Researcher: A tryptophan sits among the strands of our target, a frataxin-like domain protein from Neoehrlichia, beneath the first helix of an 88-residue minibinder.

The target is: MVKSLSISQFQNLACESLNSLLFLIENADYNNVLECDSYEGLIKIASEKNEYVISKHDFSMQIWVSSPLSGSVRFSYDSDLKIWCNEAGCNLVEFIKKEMHLLFNIVI

The starting binder is: SKEEERKRNFKLIEIYVKASVEVLFDTGDEEYKDSFGVAYSSDAVYVYMPKVPEGFVEALKNYPNVEVIEEKEGDFTKITIRAKEANQ

A model of the two together, with the target as the first chain:
């Protein structure tokens, strides 16, 4: 039996998750190689040659990532595991941690 | 300053729109992958889509300080996202 979120639950979870993710990235960027910015459910993470966009999308109740490494990836909330998962079964936070390390040598 | 913040916020909305269209093109249903266009001016983003996802325009209208206009143009819908001018 699959539990689904309400739109209000999605909005709260997505905003909390995006804010937490931004906080983790900013605090791990000791060498200040990233320019991070946010606005109303959107995060931009940029360096001189690379740009990530991470955003919530109410109509699909997903978080979307535009990655210079992986391209377009969508994450849906798994209420049982309490994580955001993509189709490959990857957790959003683990996905971002891996790519921040690979592209920027940043350890979260 | 407030003007710099408004410009920054609108640039982030442009980025959101561009990224959203790219994700739809890359991973969406075939009907989103048909011909579409994105164009820019100094104060607006224009999106031409054959099909607009339910709630897409509503999400854009939730951003403060933008005006969103949805118009049908032939077989496409044109969505204009324009920065609101500061009141005089």
């Amino acid at each position: 039996m699959v539990k689904s979120l309400s739109i209000s639950q999605f909005q709260n979870l997505a905003c909390e998750s995006l804010n937490s993710l931004l906080f983790l990235i900013e605090n791990a960027d000791y060498n200040n190689v990233l320019e991070c910015d946010s606005y109303e459910g959107l995060i931009k993470i940029a360096s001189e040659k690379n740009e990530y966009v991470i955003s919530k999308h109410d109509f699909s109740m997903q978080i979307w990532v535009s990655s210079p490494l992986s391209g377009s990836v969508r994450f849906s909330y798994d209420s049982d595991l309490k994580i955001w998962c993509n189709e490959a079964g990857c957790n959003l936070v683990e996905f971002i941690k891996k790519e921040m390390h690979l592209l920027f040598n940043i350890v979260i | 300053s407030k003007e710099e913040e408004r410009k920054r916020n609108f640039k982030l909305i442009e980025i959101y729109v561009k990224a959203s269209v790219e994700v739809l093109f890359d991973t969406g249903d075939e009907e989103y992958k048909d011909s579409f266009g994105v164009a820019y001016s100094s104060d607006a983003v224009y999106v031409y889509m054959p099909k607009v996802p339910e709630g897409f325009v509503e999400a854009l209208k939730n951003y403060p300080n933008v005006e969103v206009i949805e118009e049908k143009e032939g077989d496409f819908t044109k969505i204009t996202i324009r920065a609101k001018e500061a009141n005089q």

Modeller: That is the target's Trp64. The binder's helix runs across the sheet to it from target Asp37 and Tyr39, passing Leu42 and Val53. All structures and binding outcomes here are computed from models, not measured.

Researcher: Binder loop residue Pro64 rests on target Tyr39. Which way, if any, does Pro64Phe move binding?

Modeller: Sharply downward, by prediction. No reliable pose emerges. Proline restricts the backbone, so the loop may need its rigidity or small size.

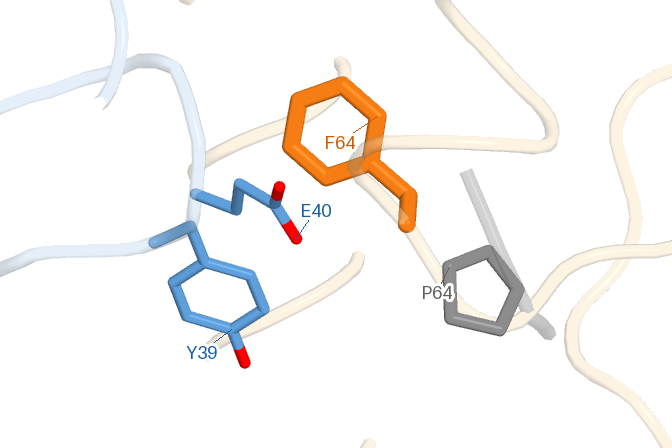
Pro64Phe near target Tyr39 and Glu40, with the old side chain gray, the new one orange and target residues blue. These views use one predicted model apiece and draw its polar contacts as dashes; the text counts only contacts that most of the models share.

Researcher: Evaluate Asn9Phe/Glu22Asp/Glu54Arg. Asn9 lies against target Tyr39, Glu22 grazes Ser66 and Ser72, and Glu54 grazes Phe59.

Modeller: A much worse predicted binder. The model cannot place it convincingly, so no one swap can be blamed.

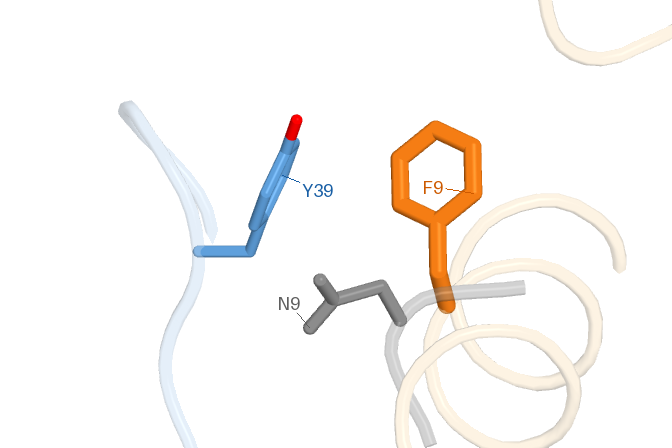
Asn9Phe beside target Tyr39.

Researcher: Is Leu12Gln/Tyr16Phe/Pro64Tyr likely to gain or lose affinity? Leu12 touches target Asp37, Tyr39 and Leu42; Tyr16 touches Leu42, Ser55 and His57; Pro64 touches Tyr39.

Modeller: It is expected to lose heavily, and its placement is uncertain. Added polarity, a missing hydroxyl or a bulkier loop could each contribute.

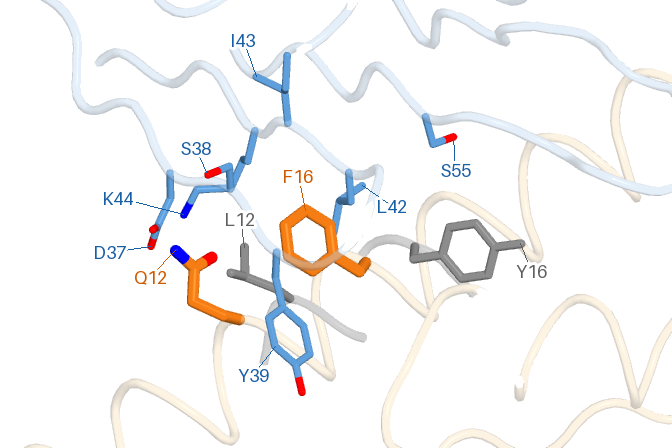
Leu12Gln and Tyr16Phe laid onto the earlier pose, near target Asp37, Tyr39, Leu42 and Ser55.

Researcher: What happens with Ala19His/Gly37Tyr/Arg82Lys? Ala19 meets target Val53; the other two, in binder strands, have no steady partner.

Modeller: Predicted binding increases, making this the running best. His19 packs against target Val53, Trp64, Val65 and Ser66, and hydrogen-bonds to both Ser55 and Ser66 and to Trp64's backbone. Binder Arg8 and Tyr63 each lose a bond to the target's backbone. A polar ring plausibly fills space alanine left empty, though the two non-contacting swaps may also help.

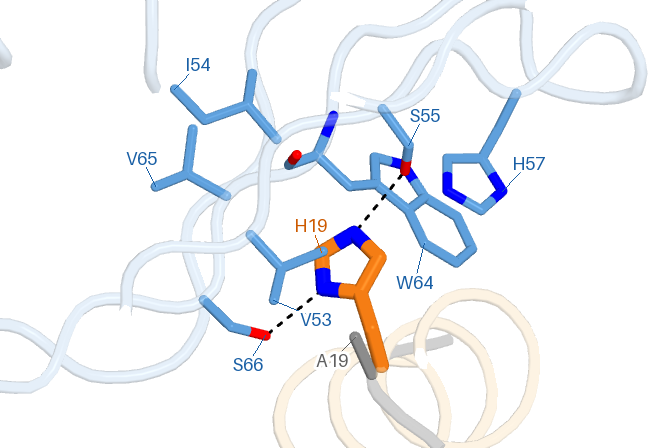
Ala19His among target Val53, Ser55, Trp64, Val65 and Ser66.

Researcher: Binder loop residue Tyr40 has no lasting target contact. Where does Tyr40Pro take binding?

Modeller: Upward in the prediction, so the running best keeps it. Pro40 also stays off the target, while binder Pro64 now reaches target Glu40. Loop stiffening is possible, but the contacts hardly explain the gain.

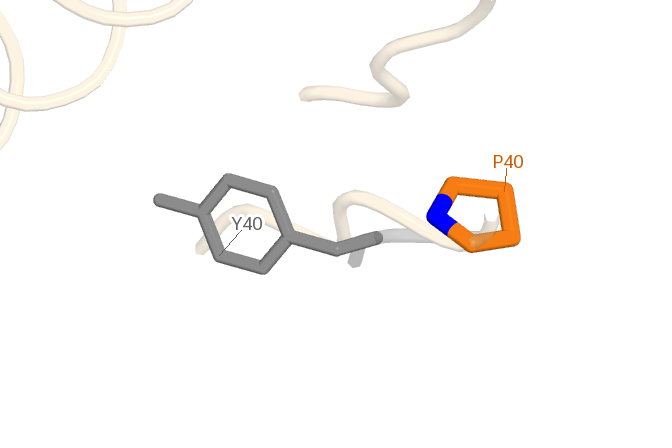
Tyr40Pro, with no target residue close enough to draw.

Researcher: Is Tyr16Phe/Ser20Leu better, worse or equivalent? Tyr16 lies on target Leu42, Ser55 and His57, and Ser20 brushes His57 and Trp64.

Modeller: Far worse, as modelled, with no dependable pose. The hydroxyl may suit those polar neighbours, or leucine may crowd Trp64.

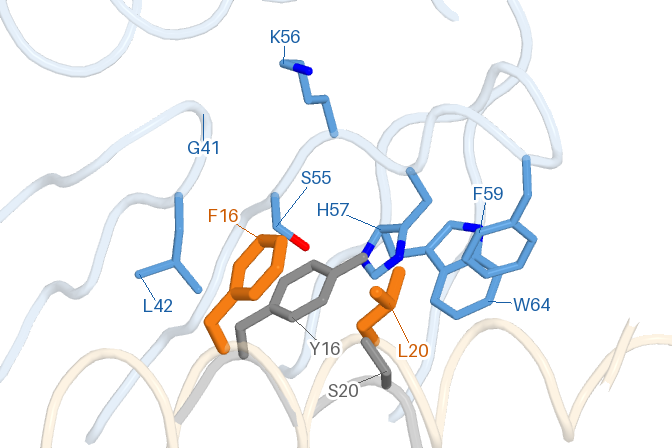
Tyr16Phe and Ser20Leu laid onto the earlier pose, near target Leu42, Ser55, His57 and Trp64.

Researcher: Assess His19Tyr/Val23Arg. His19 holds its bonds around target Ser55 and Ser66, and Val23 sits on Trp64 and Ser72.

Modeller: A large affinity loss is predicted, and no arrangement is trustworthy. Tyrosine may be too long for the histidine's space, and arginine brings positive charge near target Arg74.

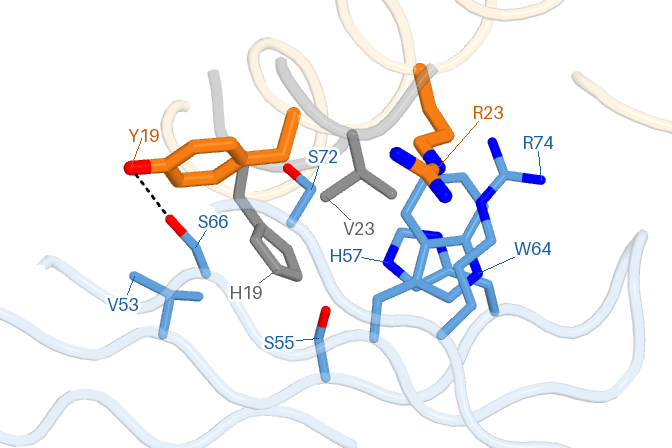
His19Tyr and Val23Arg near target Ser55, Trp64, Ser66, Ser72 and Arg74.

Researcher: Suppose Leu12Val/Tyr16Leu replaces the two side chains flanking target Leu42. What happens?

Modeller: Computed binding decreases greatly. Val12 keeps only target Tyr39, and Leu16 only Leu42. The shorter pair seems to cover too little of the sheet.

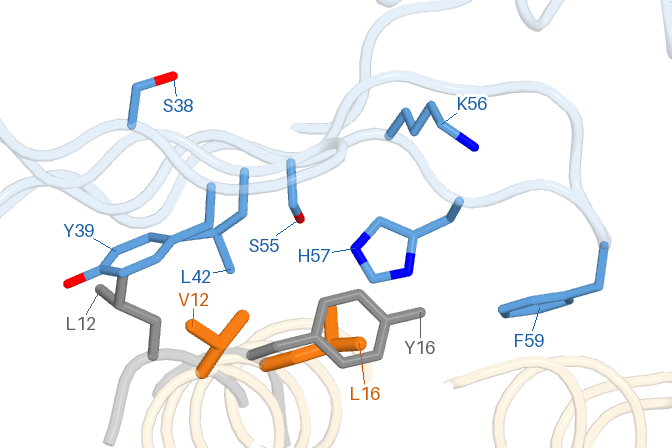
Leu12Val and Tyr16Leu near target Tyr39, Leu42, Ser55 and His57.

Researcher: And Leu12Lys alone, where leucine spans target Asp37, Tyr39 and Leu42? Which direction?

Modeller: Steeply downward, the model says. Lys12 touches Tyr39 and bonds to Glu40's backbone but leaves Asp37 and Leu42, and binder Arg8 loses its salt bridge to Asp37. This isolates position 12, where nonpolar packing on Leu42 probably matters.

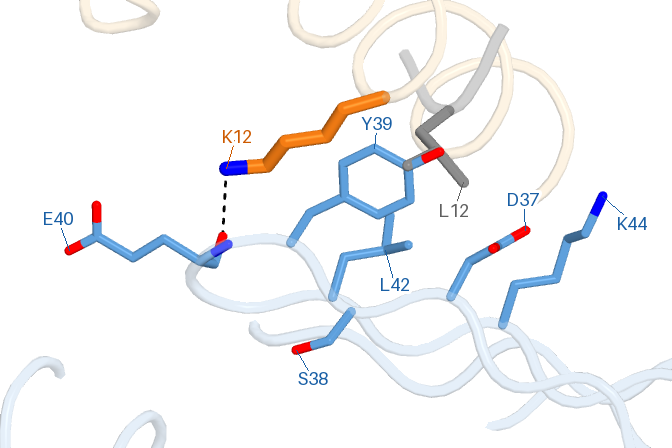
Leu12Lys near target Asp37, Tyr39, Glu40 and Leu42.

Researcher: Evaluate Leu12Ile/Gly55Phe. Leu12 has those same partners, and binder loop residue Gly55 skims target Phe59.

Modeller: A far weaker predicted binder. Phe55 settles against Phe59, but Ile12 retains only Tyr39, and the Arg8 salt bridge goes. Branching close to the backbone may spoil the fit, although Phe55 could share the blame.

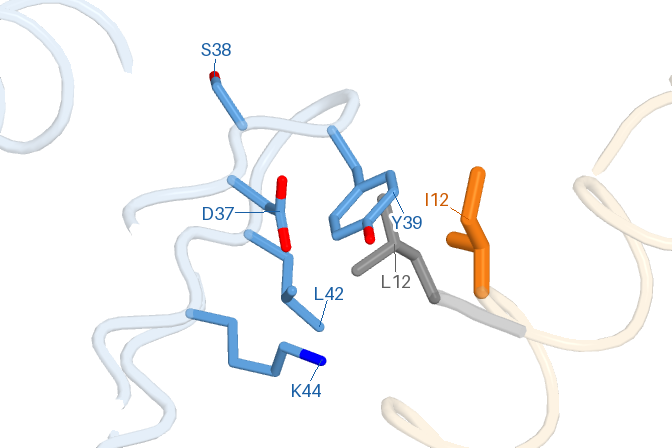
Leu12Ile near target Asp37, Tyr39 and Leu42.

Researcher: Does Asn9His/Ser20Ala gain or lose affinity? Asn9 leans on target Tyr39, and Ser20 lightly meets His57 and Trp64.

Modeller: It is predicted to lose a great deal. Both replacements keep those partners, while binder His19 loses its bond to Trp64's backbone. Such small contact changes leave the drop unexplained.

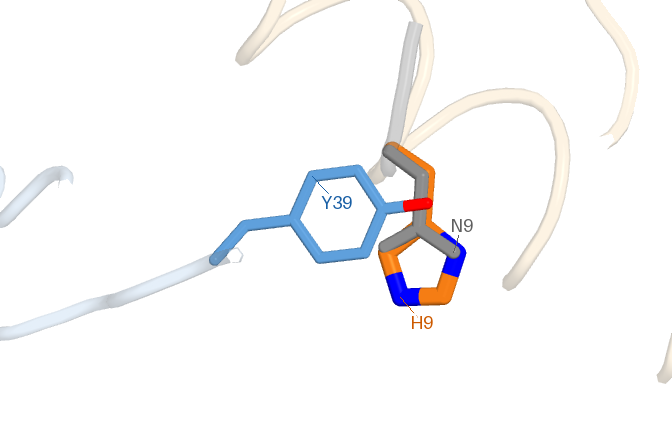
Asn9His beside target Tyr39.

Researcher: What follows from Leu12Asp/Tyr63Asn? Leu12 occupies its usual patch, and binder Tyr63 covers target Tyr39 and Glu40.

Modeller: Modelled binding falls sharply. Asp12 keeps only Tyr39, Asn63 has no steady partner, and the Arg8 salt bridge breaks. Lost packing and a negative charge near target Asp37 are plausible causes.

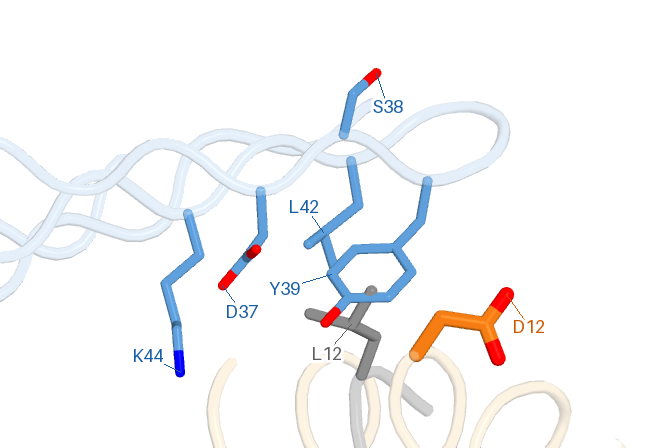
Leu12Asp near target Asp37, Tyr39 and Leu42.

Researcher: Ile79, in a binder strand, makes no steady target contact. Does Ile79Leu move binding?

Modeller: Downward, in the calculation. Leu79 stays off the target too. Binder Tyr63 regains its bond to Glu40's backbone, and His19 loses its bond to Trp64's. Isoleucine generally suits strands better, so the effect may come through the fold.

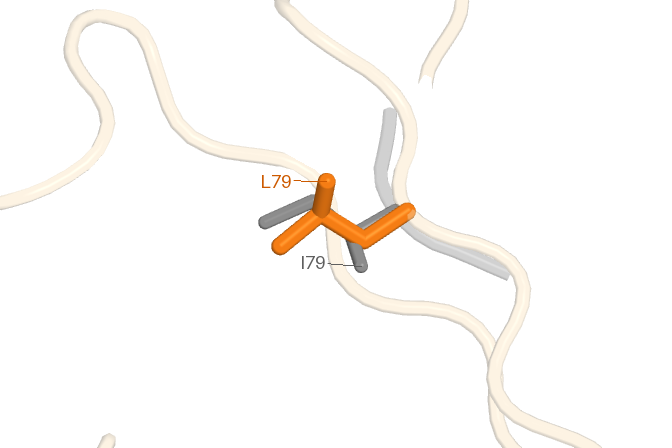
Ile79Leu, with no target residue near enough to show.

Researcher: How does Asn9Ile/Ile15Trp compare? Asn9 contacts target Tyr39, and Ile15 contacts Val53.

Modeller: About equivalent in predicted binding, so the running best stands. Ile9 keeps Tyr39, and Trp15 spreads over target Lys44, Glu51 and Val53. Binder Leu12 and Ile13 leave Tyr39, so gains and losses may cancel.

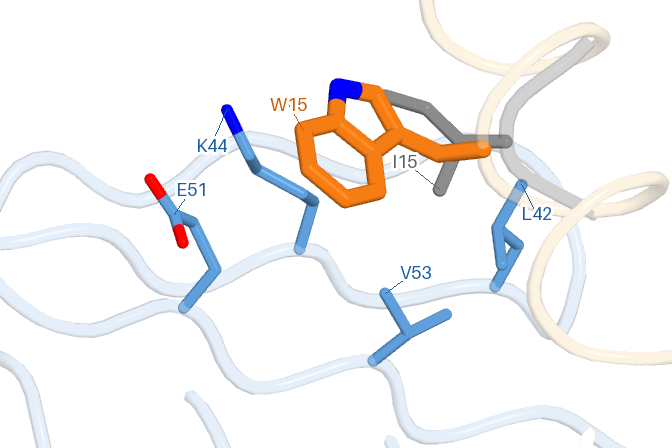
Ile15Trp near target Leu42, Lys44, Glu51 and Val53.

Researcher: Assess Glu22Asn/Phe56Gly. Glu22 grazes target Ser66 and Ser72, and Phe56, in the binder's second helix, packs against Phe59.

Modeller: Expect a large loss of affinity. Asn22 only brushes Ser72, and Gly56 has no lasting contact. Glycine removes aromatic packing and may loosen the helix, though neither swap is isolated.

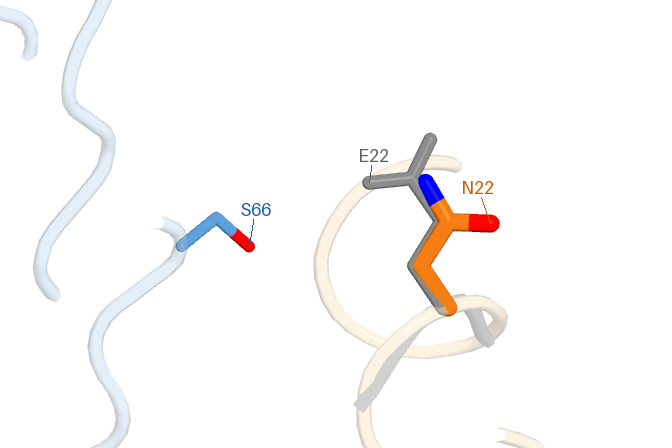
Glu22Asn beside target Ser66.

Researcher: Val23 rests on target Trp64 and Ser72. What happens with Val23Met?

Modeller: Predicted binding decreases greatly. Met23 keeps both partners and adds packing and a backbone hydrogen bond with target Arg74. However, binder His19 loses Val65 and its bond to Trp64's backbone, and Asp26 stops packing on Ser72. A longer side chain probably disturbs its neighbours' fit.

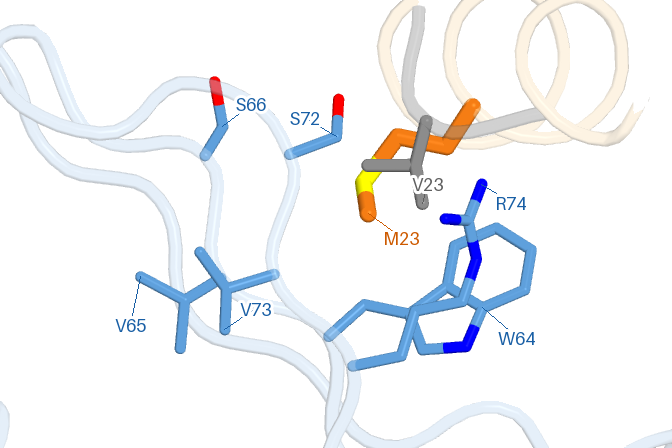
Val23Met near target Trp64, Ser66, Ser72 and Arg74.

Researcher: Which way does Glu22Lys/Ala59Tyr move binding? Glu22 skims target Ser66 and Ser72, and Ala59, in the second helix, has no steady partner.

Modeller: Upward, by prediction, and it becomes the running best. Lys22 hydrogen-bonds to target Ser72. Tyr59 packs on Glu40 and bonds to the backbones of Tyr39 and Glu40, while binder Asn9, Leu12 and Ile13 leave Tyr39. Longer reach to polar partners may help at either position.

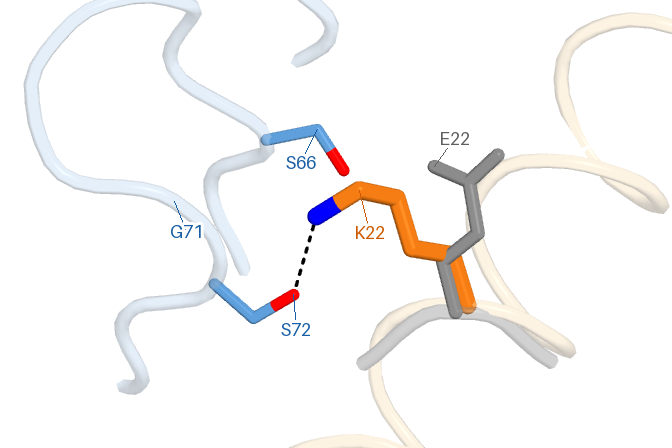
Glu22Lys near target Ser66, Gly71 and Ser72.

Researcher: Which design is best overall?

Modeller: That one, carrying Ala19His/Glu22Lys/Gly37Tyr/Tyr40Pro/Ala59Tyr/Arg82Lys. It has a confidently modelled interface and is predicted to bind far better than the start.

Its sequence is: SKEEERKRNFKLIEIYVKHSVKVLFDTGDEEYKDSFYVAPSSDAVYVYMPKVPEGFVEYLKNYPNVEVIEEKEGDFTKITIKAKEANQ

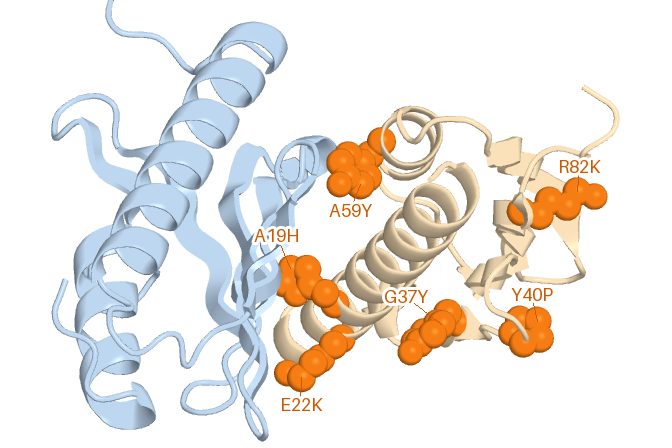
The final complex, with the target pale blue, the binder pale orange and side chains differing from the start as orange spheres.

Researcher: So what does this target want?

Modeller: The predictions favor a helix closely fitted to the sheet: Arg8 paired with target Asp37, leucine at 12 on Leu42, and tyrosine at 16 over Ser55 and His57. At 19 they favor a modest polar ring bonding to target Ser55 and Ser66, and at 23 a compact nonpolar residue on Trp64. Binder Lys22, Asp26 and Thr27 supply hydrogen bonds to target Ser72 and Arg74, while Tyr59 and Tyr63 hold the Tyr39 and Glu40 edge. The evidence for His19, Lys22 and Tyr59 comes only from combined swaps.

Away from the interface, the predictions prefer proline at binder position 40 and isoleucine at 79. They argue against charge or altered shape at 12, longer side chains at 23, and aromatic rings in place of Pro64. Extra contacts seem to help only when the central helix keeps its fit.